# A helical minibinder on a Legionella DUF4949 domain

The surface covered in this DUF4949 domain-containing protein from Legionella has two parts: a sheet bearing aromatic and aliphatic side chains, and a helix in which leucine and isoleucine sit beside lysines. A 77-residue minibinder lays its first helix across both and brings its second alongside.

Target sequence: MKFSTKLSLLAGALIFAGSSFADPVCPDLKEIQLGGFSVAFGTANHYFTYKLSNYNTDTSWGFIMGPFAVPTREAALEAAYSALSSMNGSGIYYHECIYSTGISDLYAIAIQDPIVIPEKLKESIKSLMQ

Starting binder: SEEEEEEKEMEKKVEKILRSILRTAIRELREEEGEGEGEASEEQEEEDERIIDKFLKPYFKPARKRLRLRRLLRRLQ

Here is the predicted structure of the unmutated complex.
Amino acid sequence: MKFSTKLSLLAGALIFAGSSFADPVCPDLKEIQLGGFSVAFGTANHYFTYKLSNYNTDTSWGFIMGPFAVPTREAALEAAYSALSSMNGSGIYYHECIYSTGISDLYAIAIQDPIVIPEKLKESIKSLMQ
Amino acid sequence: SEEEEEEKEMEKKVEKILRSILRTAIRELREEEGEGEGEASEEQEEEDERIIDKFLKPYFKPARKRLRLRRLLRRLQ
Repeated sequence: MKFSTKLSLLAGALIFAGSSFADPVCPDLKEIQLGGFSVAFGTANHYFTYKLSNYNTDTSWGFIMGPFAVPTREAALEAAYSALSSMNGSGIYYHECIYSTGISDLYAIAIQDPIVIPEKLKESIKSLMQ
Repeated sequence: SEEEEEEKEMEKKVEKILRSILRTAIRELREEEGEGEGEASEEQEEEDERIIDKFLKPYFKPARKRLRLRRLLRRLQ
């Protein structure tokens, strides 16, 4: 297993490096809109919403929207679905993919780095708090 | 130079967003653990920012390298 995994990663890295020489393509907004959100995290009057999906790409993306100044997680999910359904355009890649919400101080970002999975994010933060 | 300035502004925007996300997650964790509202909010905010700095420091180094490589390869095409 280890040799096969290492060999596959090396061959894959060379192949992907060749095919990844073009600019990265952010997930299609329509795919994100179909996926919606699975959770909200935060506290009263300060929530973000989150979904992990491939969005019909060959990698995983964490899509995060917020902050929402609403009293509950359920209200945040409702506000996020509403805001997402009104969005248009495409993601602009810069370190991560940024999408315009059309609303000041409301952010939408798709992150390829797994550091922004809510459960793993909390674990990583707890580790740094100690 | 002008492209470089745009990249720095976009990186600051990404960082601002990530910091907001991280602050939100830290607040939730502290509430879940029952950490007191009795402590000075300023001191806790400073500690939270130090935690966020530790989280983000290793994040931006690899991301910058990937972006630079993609720009270089795009110029060669």

All structures and binding effects here are computed rather than measured, and they may be mistaken. Every mutation is in the binder, and each design is compared with the working design, the best one up to that point.

## The aromatic patch and the edge of the sheet

The first design combines Glu7Asp with Thr24Val and is predicted to improve binding. In the first helix, Thr24 rests on target Phe41 and Phe48; valine keeps both and adds target His46. Exchanging a hydroxyl for a methyl plausibly suits this aromatic patch. Asp7 stays against target Tyr94 and gains a backbone hydrogen bond there, so either change may contribute. Both enter the working design.

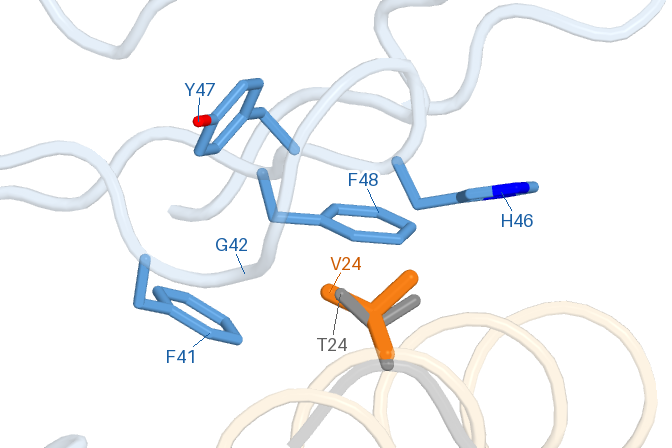
Thr24Val beside target Phe41, His46 and Phe48, with the old side chain gray, the new one orange and target residues blue. In every panel, a dashed line is a polar contact in that particular model; some don't hold up in repeat predictions, and the text doesn't count them.

Pro62Lys with Ala63Phe, in the second helix, also ranks higher. Position 62 has no steady target contact before or after, though removing proline may regularize the helix. Ala63 lies against target His95, whereas Phe63 meets Glu96. The binder shifts, bringing its Lys16 onto target Tyr107 and taking Asp7 off target Tyr94, which makes the cause hard to place. Both mutations are carried forward.

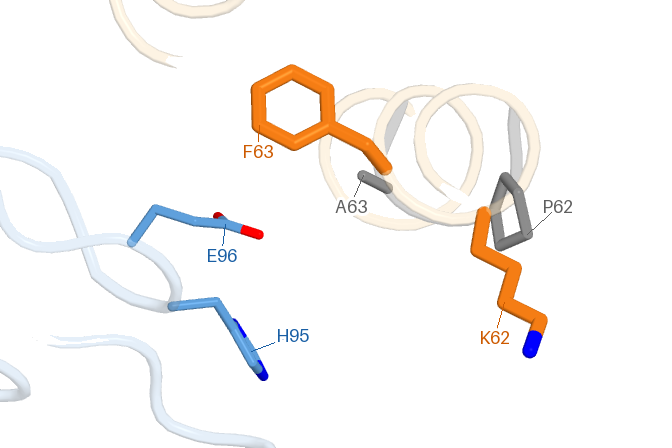
Ala63Phe and Pro62Lys, shown with target His95 and Glu96.

Arg27Leu with Phe63Arg leaves predicted binding about the same. Leucine touches target His46 as arginine did. Arg63 forms a salt bridge with target Glu96 and a hydrogen bond to the Tyr94 backbone, but binder Arg66 loses its own bridge to Glu96. One ion pair may simply replace another. The working design stays as it is.

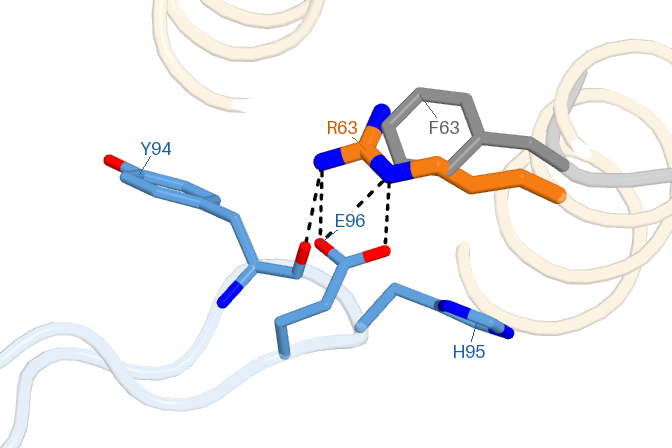
Phe63Arg with target Tyr94, His95 and Glu96.

## Between the target's helix and sheet

Phe55Trp with Tyr59His is a predicted loss. Phe55, in the second helix, sits against target Leu121, Ser124 and Leu128; tryptophan keeps these, reaches Ile115 and hydrogen-bonds to Ser124. His59 retains tyrosine's hydrogen bond to target Glu96 but leaves Ile115 for His95. The Arg66 salt bridge also disappears, and the new contacts apparently do not compensate.

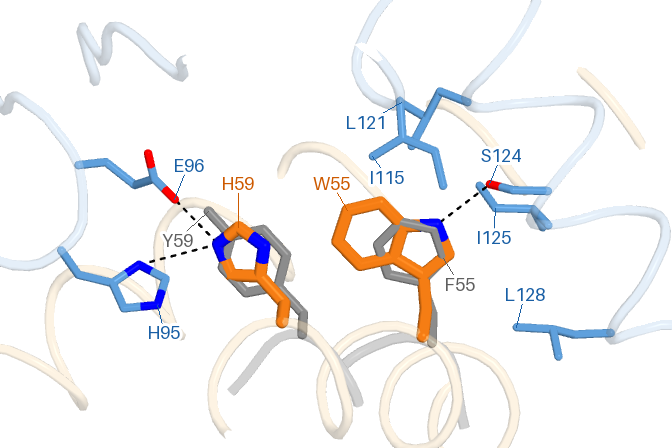
Phe55Trp and Tyr59His among target Glu96, Ile115, Leu121, Ser124 and Leu128.

Met10Gln with Ser20Thr ranks lower. Position 10 moves from target Tyr93 to Tyr94 and becomes more polar. Thr20 keeps serine's contacts with target Phe48 and Tyr107 and adds Pro67, while binder Lys16 leaves Tyr107. A branched side chain may fit awkwardly here, although the contacts do not settle the cause.

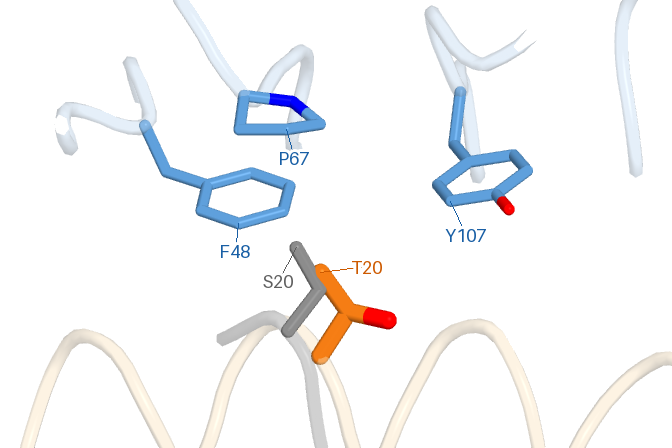
Ser20Thr beside target Phe48, Pro67 and Tyr107.

Glu28Tyr with Phe55Tyr is predicted to impair binding severely. Glu28, in the first helix, forms salt bridges with target Arg73 and Lys122 and a hydrogen bond to the Gly42 backbone. Neutral tyrosine gives up all of these, which is the likeliest cost. Tyr55 preserves the ring's packing and adds a hydrogen bond to the target's Ile115 backbone, but its separate effect is unknown.

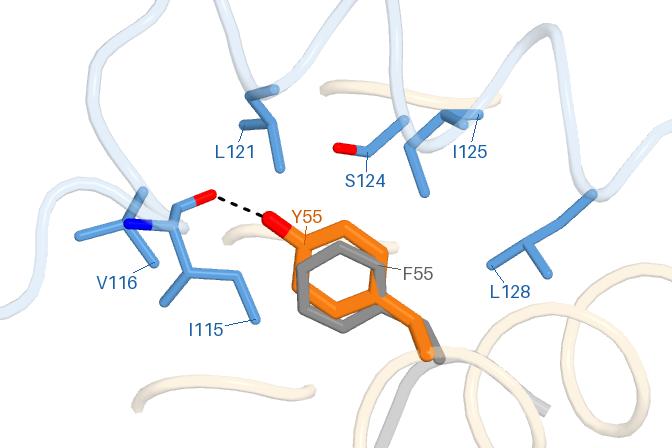
Phe55Tyr with target Ile115, Leu121, Ser124, Ile125 and Leu128.

## Along the first helix

The calculation disfavors Lys13Tyr with Glu33Gln. Lys13 only grazes target Tyr93 and Ile98, while tyrosine settles on Ile98 and Tyr107, where binder Lys16 loses contact. Farther along, Gln33 lacks the charge for glutamate's salt bridge with target Lys126. The ring's added packing may be too little to offset these losses.

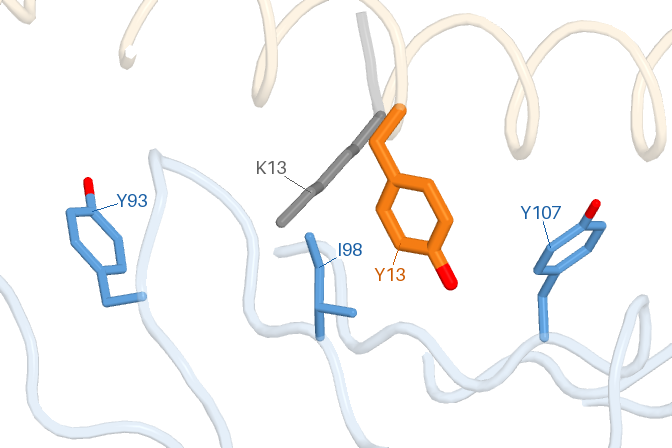
Lys13Tyr near target Tyr93, Ile98 and Tyr107.

Ser20Pro with Val24Thr is computed to be unfavorable. Proline keeps target Phe48 but loses Tyr107, and its missing amide hydrogen can disturb a helix. Restoring Thr24 gives up target His46 and Tyr47. This agrees with a preference for valine, though proline alone could account for the result.

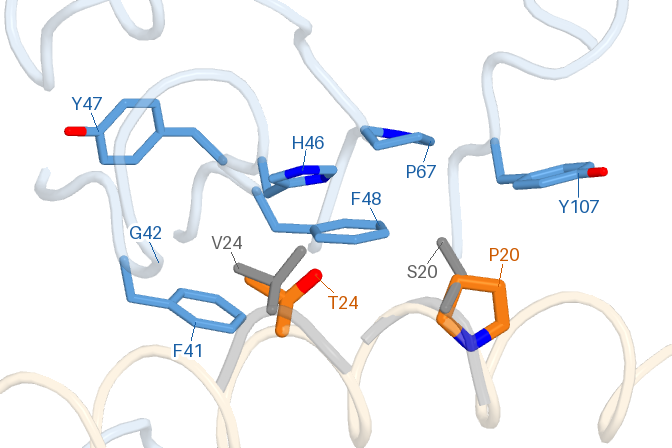
Val24Thr and Ser20Pro with target Phe41, His46, Tyr47, Phe48 and Tyr107.

Val24Tyr with Leu29Phe gives a predicted loss. Tyr24 holds target His46 and Phe48 but loses Phe41 and Tyr47. Leu29 lies on target Ile125 and against Lys122 and Lys126; phenylalanine keeps only Lys126 and turns to Met129. Both rings seem to fit less well than the smaller aliphatic groups they replace.

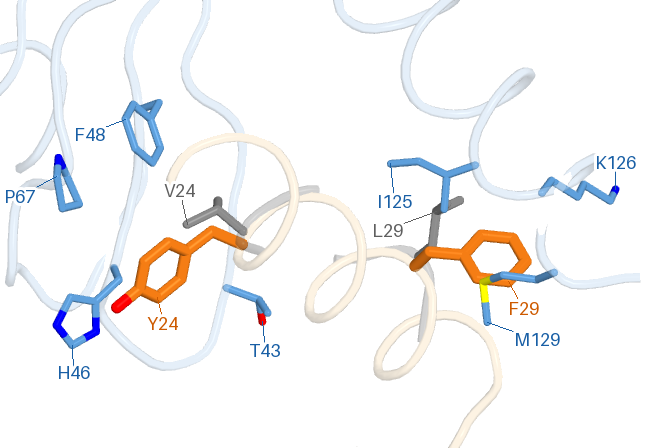
Val24Tyr and Leu29Phe with target His46, Phe48, Ile125, Lys126 and Met129.

## Around the target's Ile125 and Glu96

Ile26Asp with Arg66Gln ranks much lower. Asp26 still contacts target Ile125, but places a carboxylate against hydrocarbon, where lost hydration is probably costly. In the second helix, Gln66 surrenders arginine's contact with target His95 and its salt bridge to Glu96. Either change could matter.

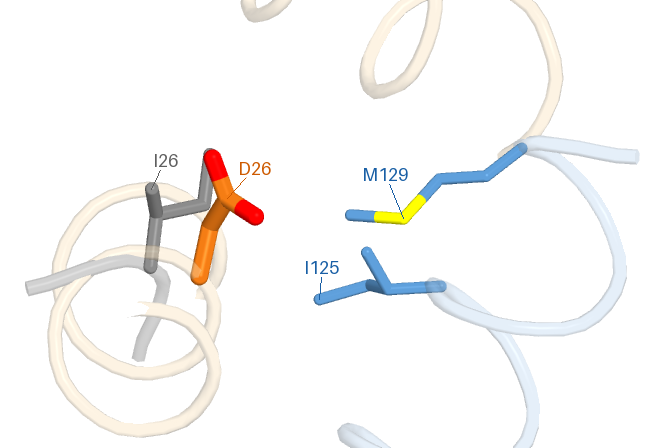
Ile26Asp beside target Ile125 and Met129.

Lys13Val with Leu18Glu is predicted to impair binding. Position 13 remains marginal, just brushing target Ile98. Leu18 has only a faint contact with target Ile111, but glutamate in its place comes close to the like charge of Glu96. Repulsion is a plausible cost, even from a position that contributes little packing.

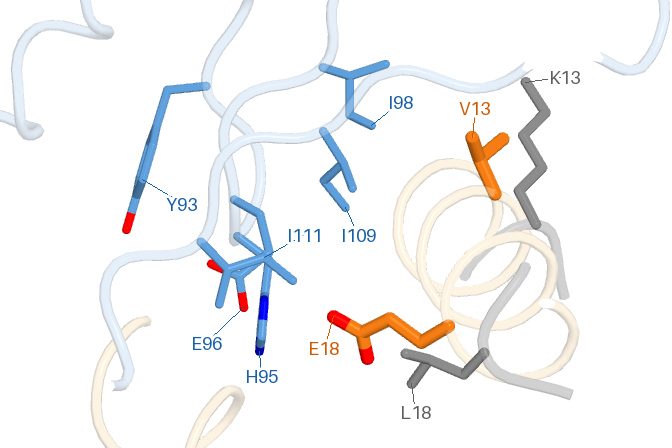
Leu18Glu and Lys13Val near target Glu96, Ile98 and Ile111.

Leu18His with Phe55Lys is likewise disfavored. His18 contacts target Glu96 and hydrogen-bonds to it, so the repulsion proposed for glutamate does not apply. Lys55 hydrogen-bonds to target Ser124 and keeps Leu128, but loses Leu121. Tryptophan, tyrosine and lysine each add a hydrogen bond at position 55 in designs that rank lower, suggesting that plain nonpolar packing suits the site.

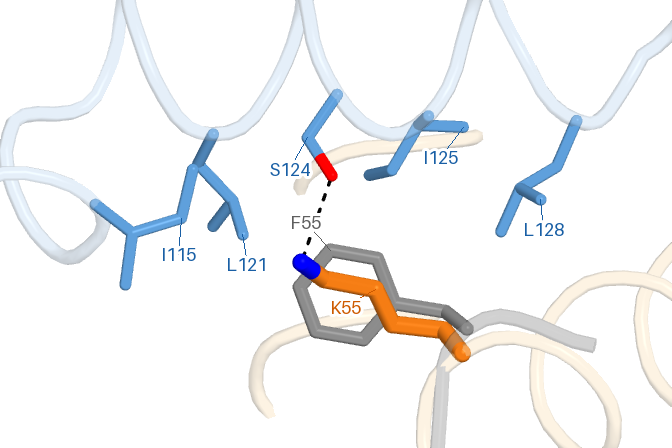
Phe55Lys with target Leu121, Ser124 and Leu128.

## The face of the sheet and the neighboring helix

Ser20Asp with Ile51Tyr brings a large predicted loss. Asp20 hydrogen-bonds to target His46 but abandons Tyr107 and holds a charge against Phe48, probably a poor exchange. In the second helix, Tyr51 keeps isoleucine's contact with target Met129 and adds Leu128, so lost packing there offers no explanation.

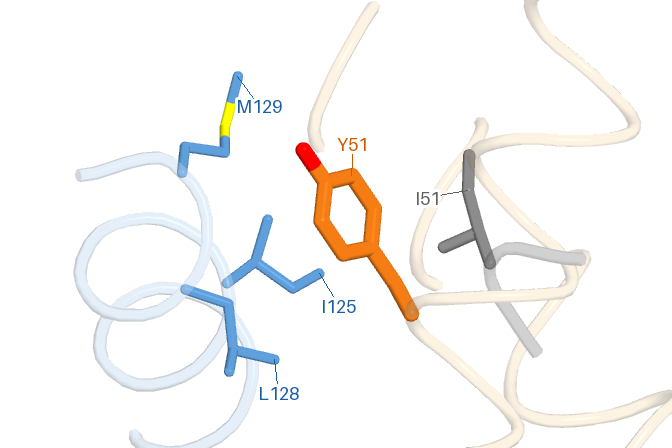
Ile51Tyr beside target Ile125, Leu128 and Met129.

Ile17Val with Arg30Lys makes no clear difference to the ranking. Valine, one carbon shorter, loses target Ile98 but keeps Tyr107 and Ile109. Lys30 touches target Met129 as arginine did. These conservative changes appear to be tolerated, and neither is carried forward.

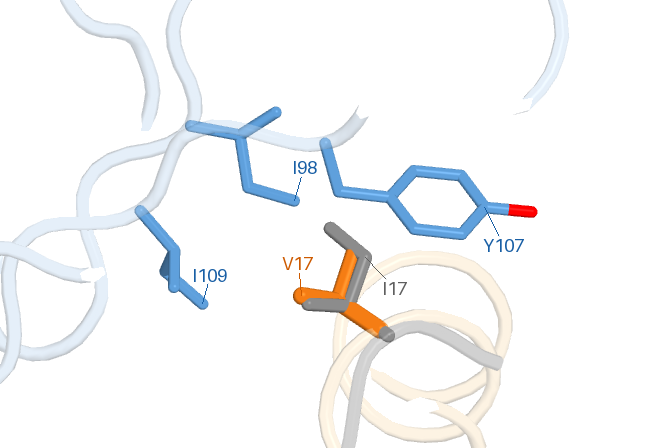
Ile17Val with target Ile98, Tyr107 and Ile109.

Ile26Met with Leu29Glu is computed to be strongly unfavorable. Methionine stays on target Ile125. Glu29 loses that residue and merely skims target Lys122, Lys126 and Met129, forming no salt bridge. Despite the nearby positive charges, position 29 seems to need a hydrocarbon that reaches Ile125, which phenylalanine also fails to do.

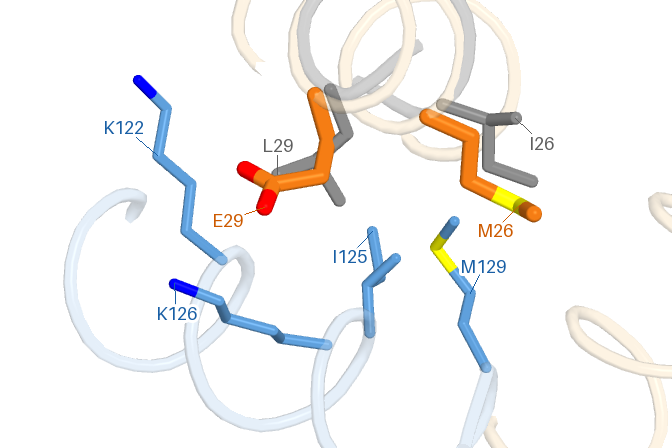
Leu29Glu and Ile26Met with target Lys122, Ile125, Lys126 and Met129.

Ile17Trp with Leu29Lys ranks far lower. Tryptophan keeps target Tyr107 and Ile109, trades Ile98 for Phe48 and Ile64, and hydrogen-bonds to the Gly66 backbone. Lys29 loses all steady contact with the target, and the binder shifts. The bulky indole may displace the helix, while the loss of leucine again leaves position 29 off target Ile125.

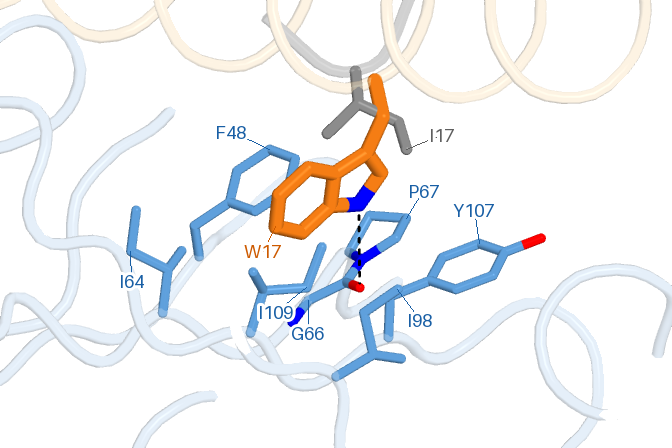
Ile17Trp among target Phe48, Ile64, Gly66, Tyr107 and Ile109.

The calculation strongly disfavors Ser20Asp with Glu32Leu. Aspartate again hydrogen-bonds to target His46, stays against Phe48 and leaves Tyr107. Leu32 scarcely reaches target Lys122, with which glutamate forms a salt bridge. A large predicted loss with each of two different partners casts suspicion on Asp20, without isolating it.

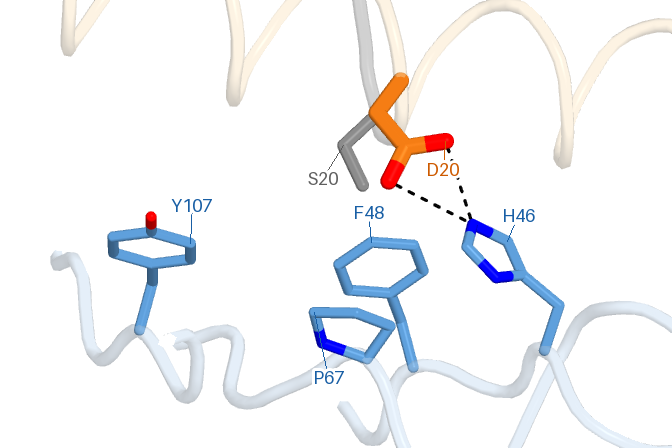
Ser20Asp with target His46, Phe48 and Tyr107.

## The interface as a whole

The best design carries Glu7Asp, Thr24Val, Pro62Lys and Ala63Phe. It ranks far above the starting binder, and its interface is predicted with confidence.

Final binder: SEEEEEDKEMEKKVEKILRSILRVAIRELREEEGEGEGEASEEQEEEDERIIDKFLKPYFKKFRKRLRLRRLLRRLQ

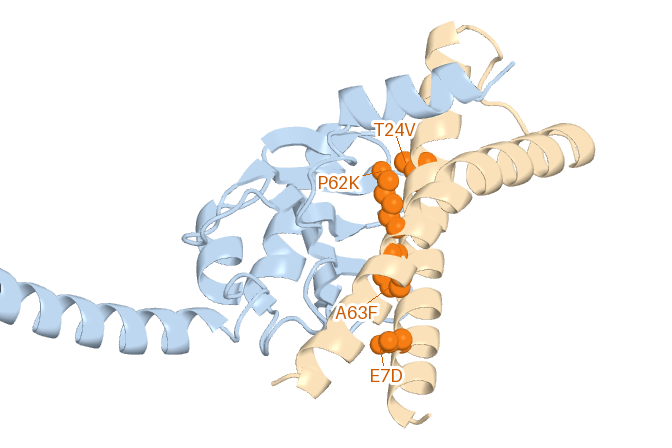
The final complex, with the target pale blue, the binder pale orange and side chains that differ from the start as orange spheres.

Because the mutations come in pairs, preferences at single positions are inferences. The predictions favor compact aliphatic side chains along the binder's first helix: isoleucine or valine at 17 against target Tyr107 and Ile109, valine at 24 against Phe41 and Phe48, and Ile26 and Leu29 against Ile125. Binder Ile21 and Leu22 complete this face but are untested. Position 20 does best as a small, neutral serine. On the second helix, Phe55 suits target Leu121 and Leu128, Tyr59 bridges Ile115 and Glu96, and position 63 accepts phenylalanine or arginine.

Around this core, the predictions favor complementary charges: binder Glu28 with target Arg73 and Lys122, binder Glu32 and Glu33 with target Lys122 and Lys126 respectively, and a binder arginine beside target Glu96. They disfavor charge at binder positions 20, 26, 29 and 55, an acid at 18, proline at 20, and bulky rings at 17, 24 and 29. A new hydrogen bond rarely appears to repay the loss of a good nonpolar fit or a salt bridge.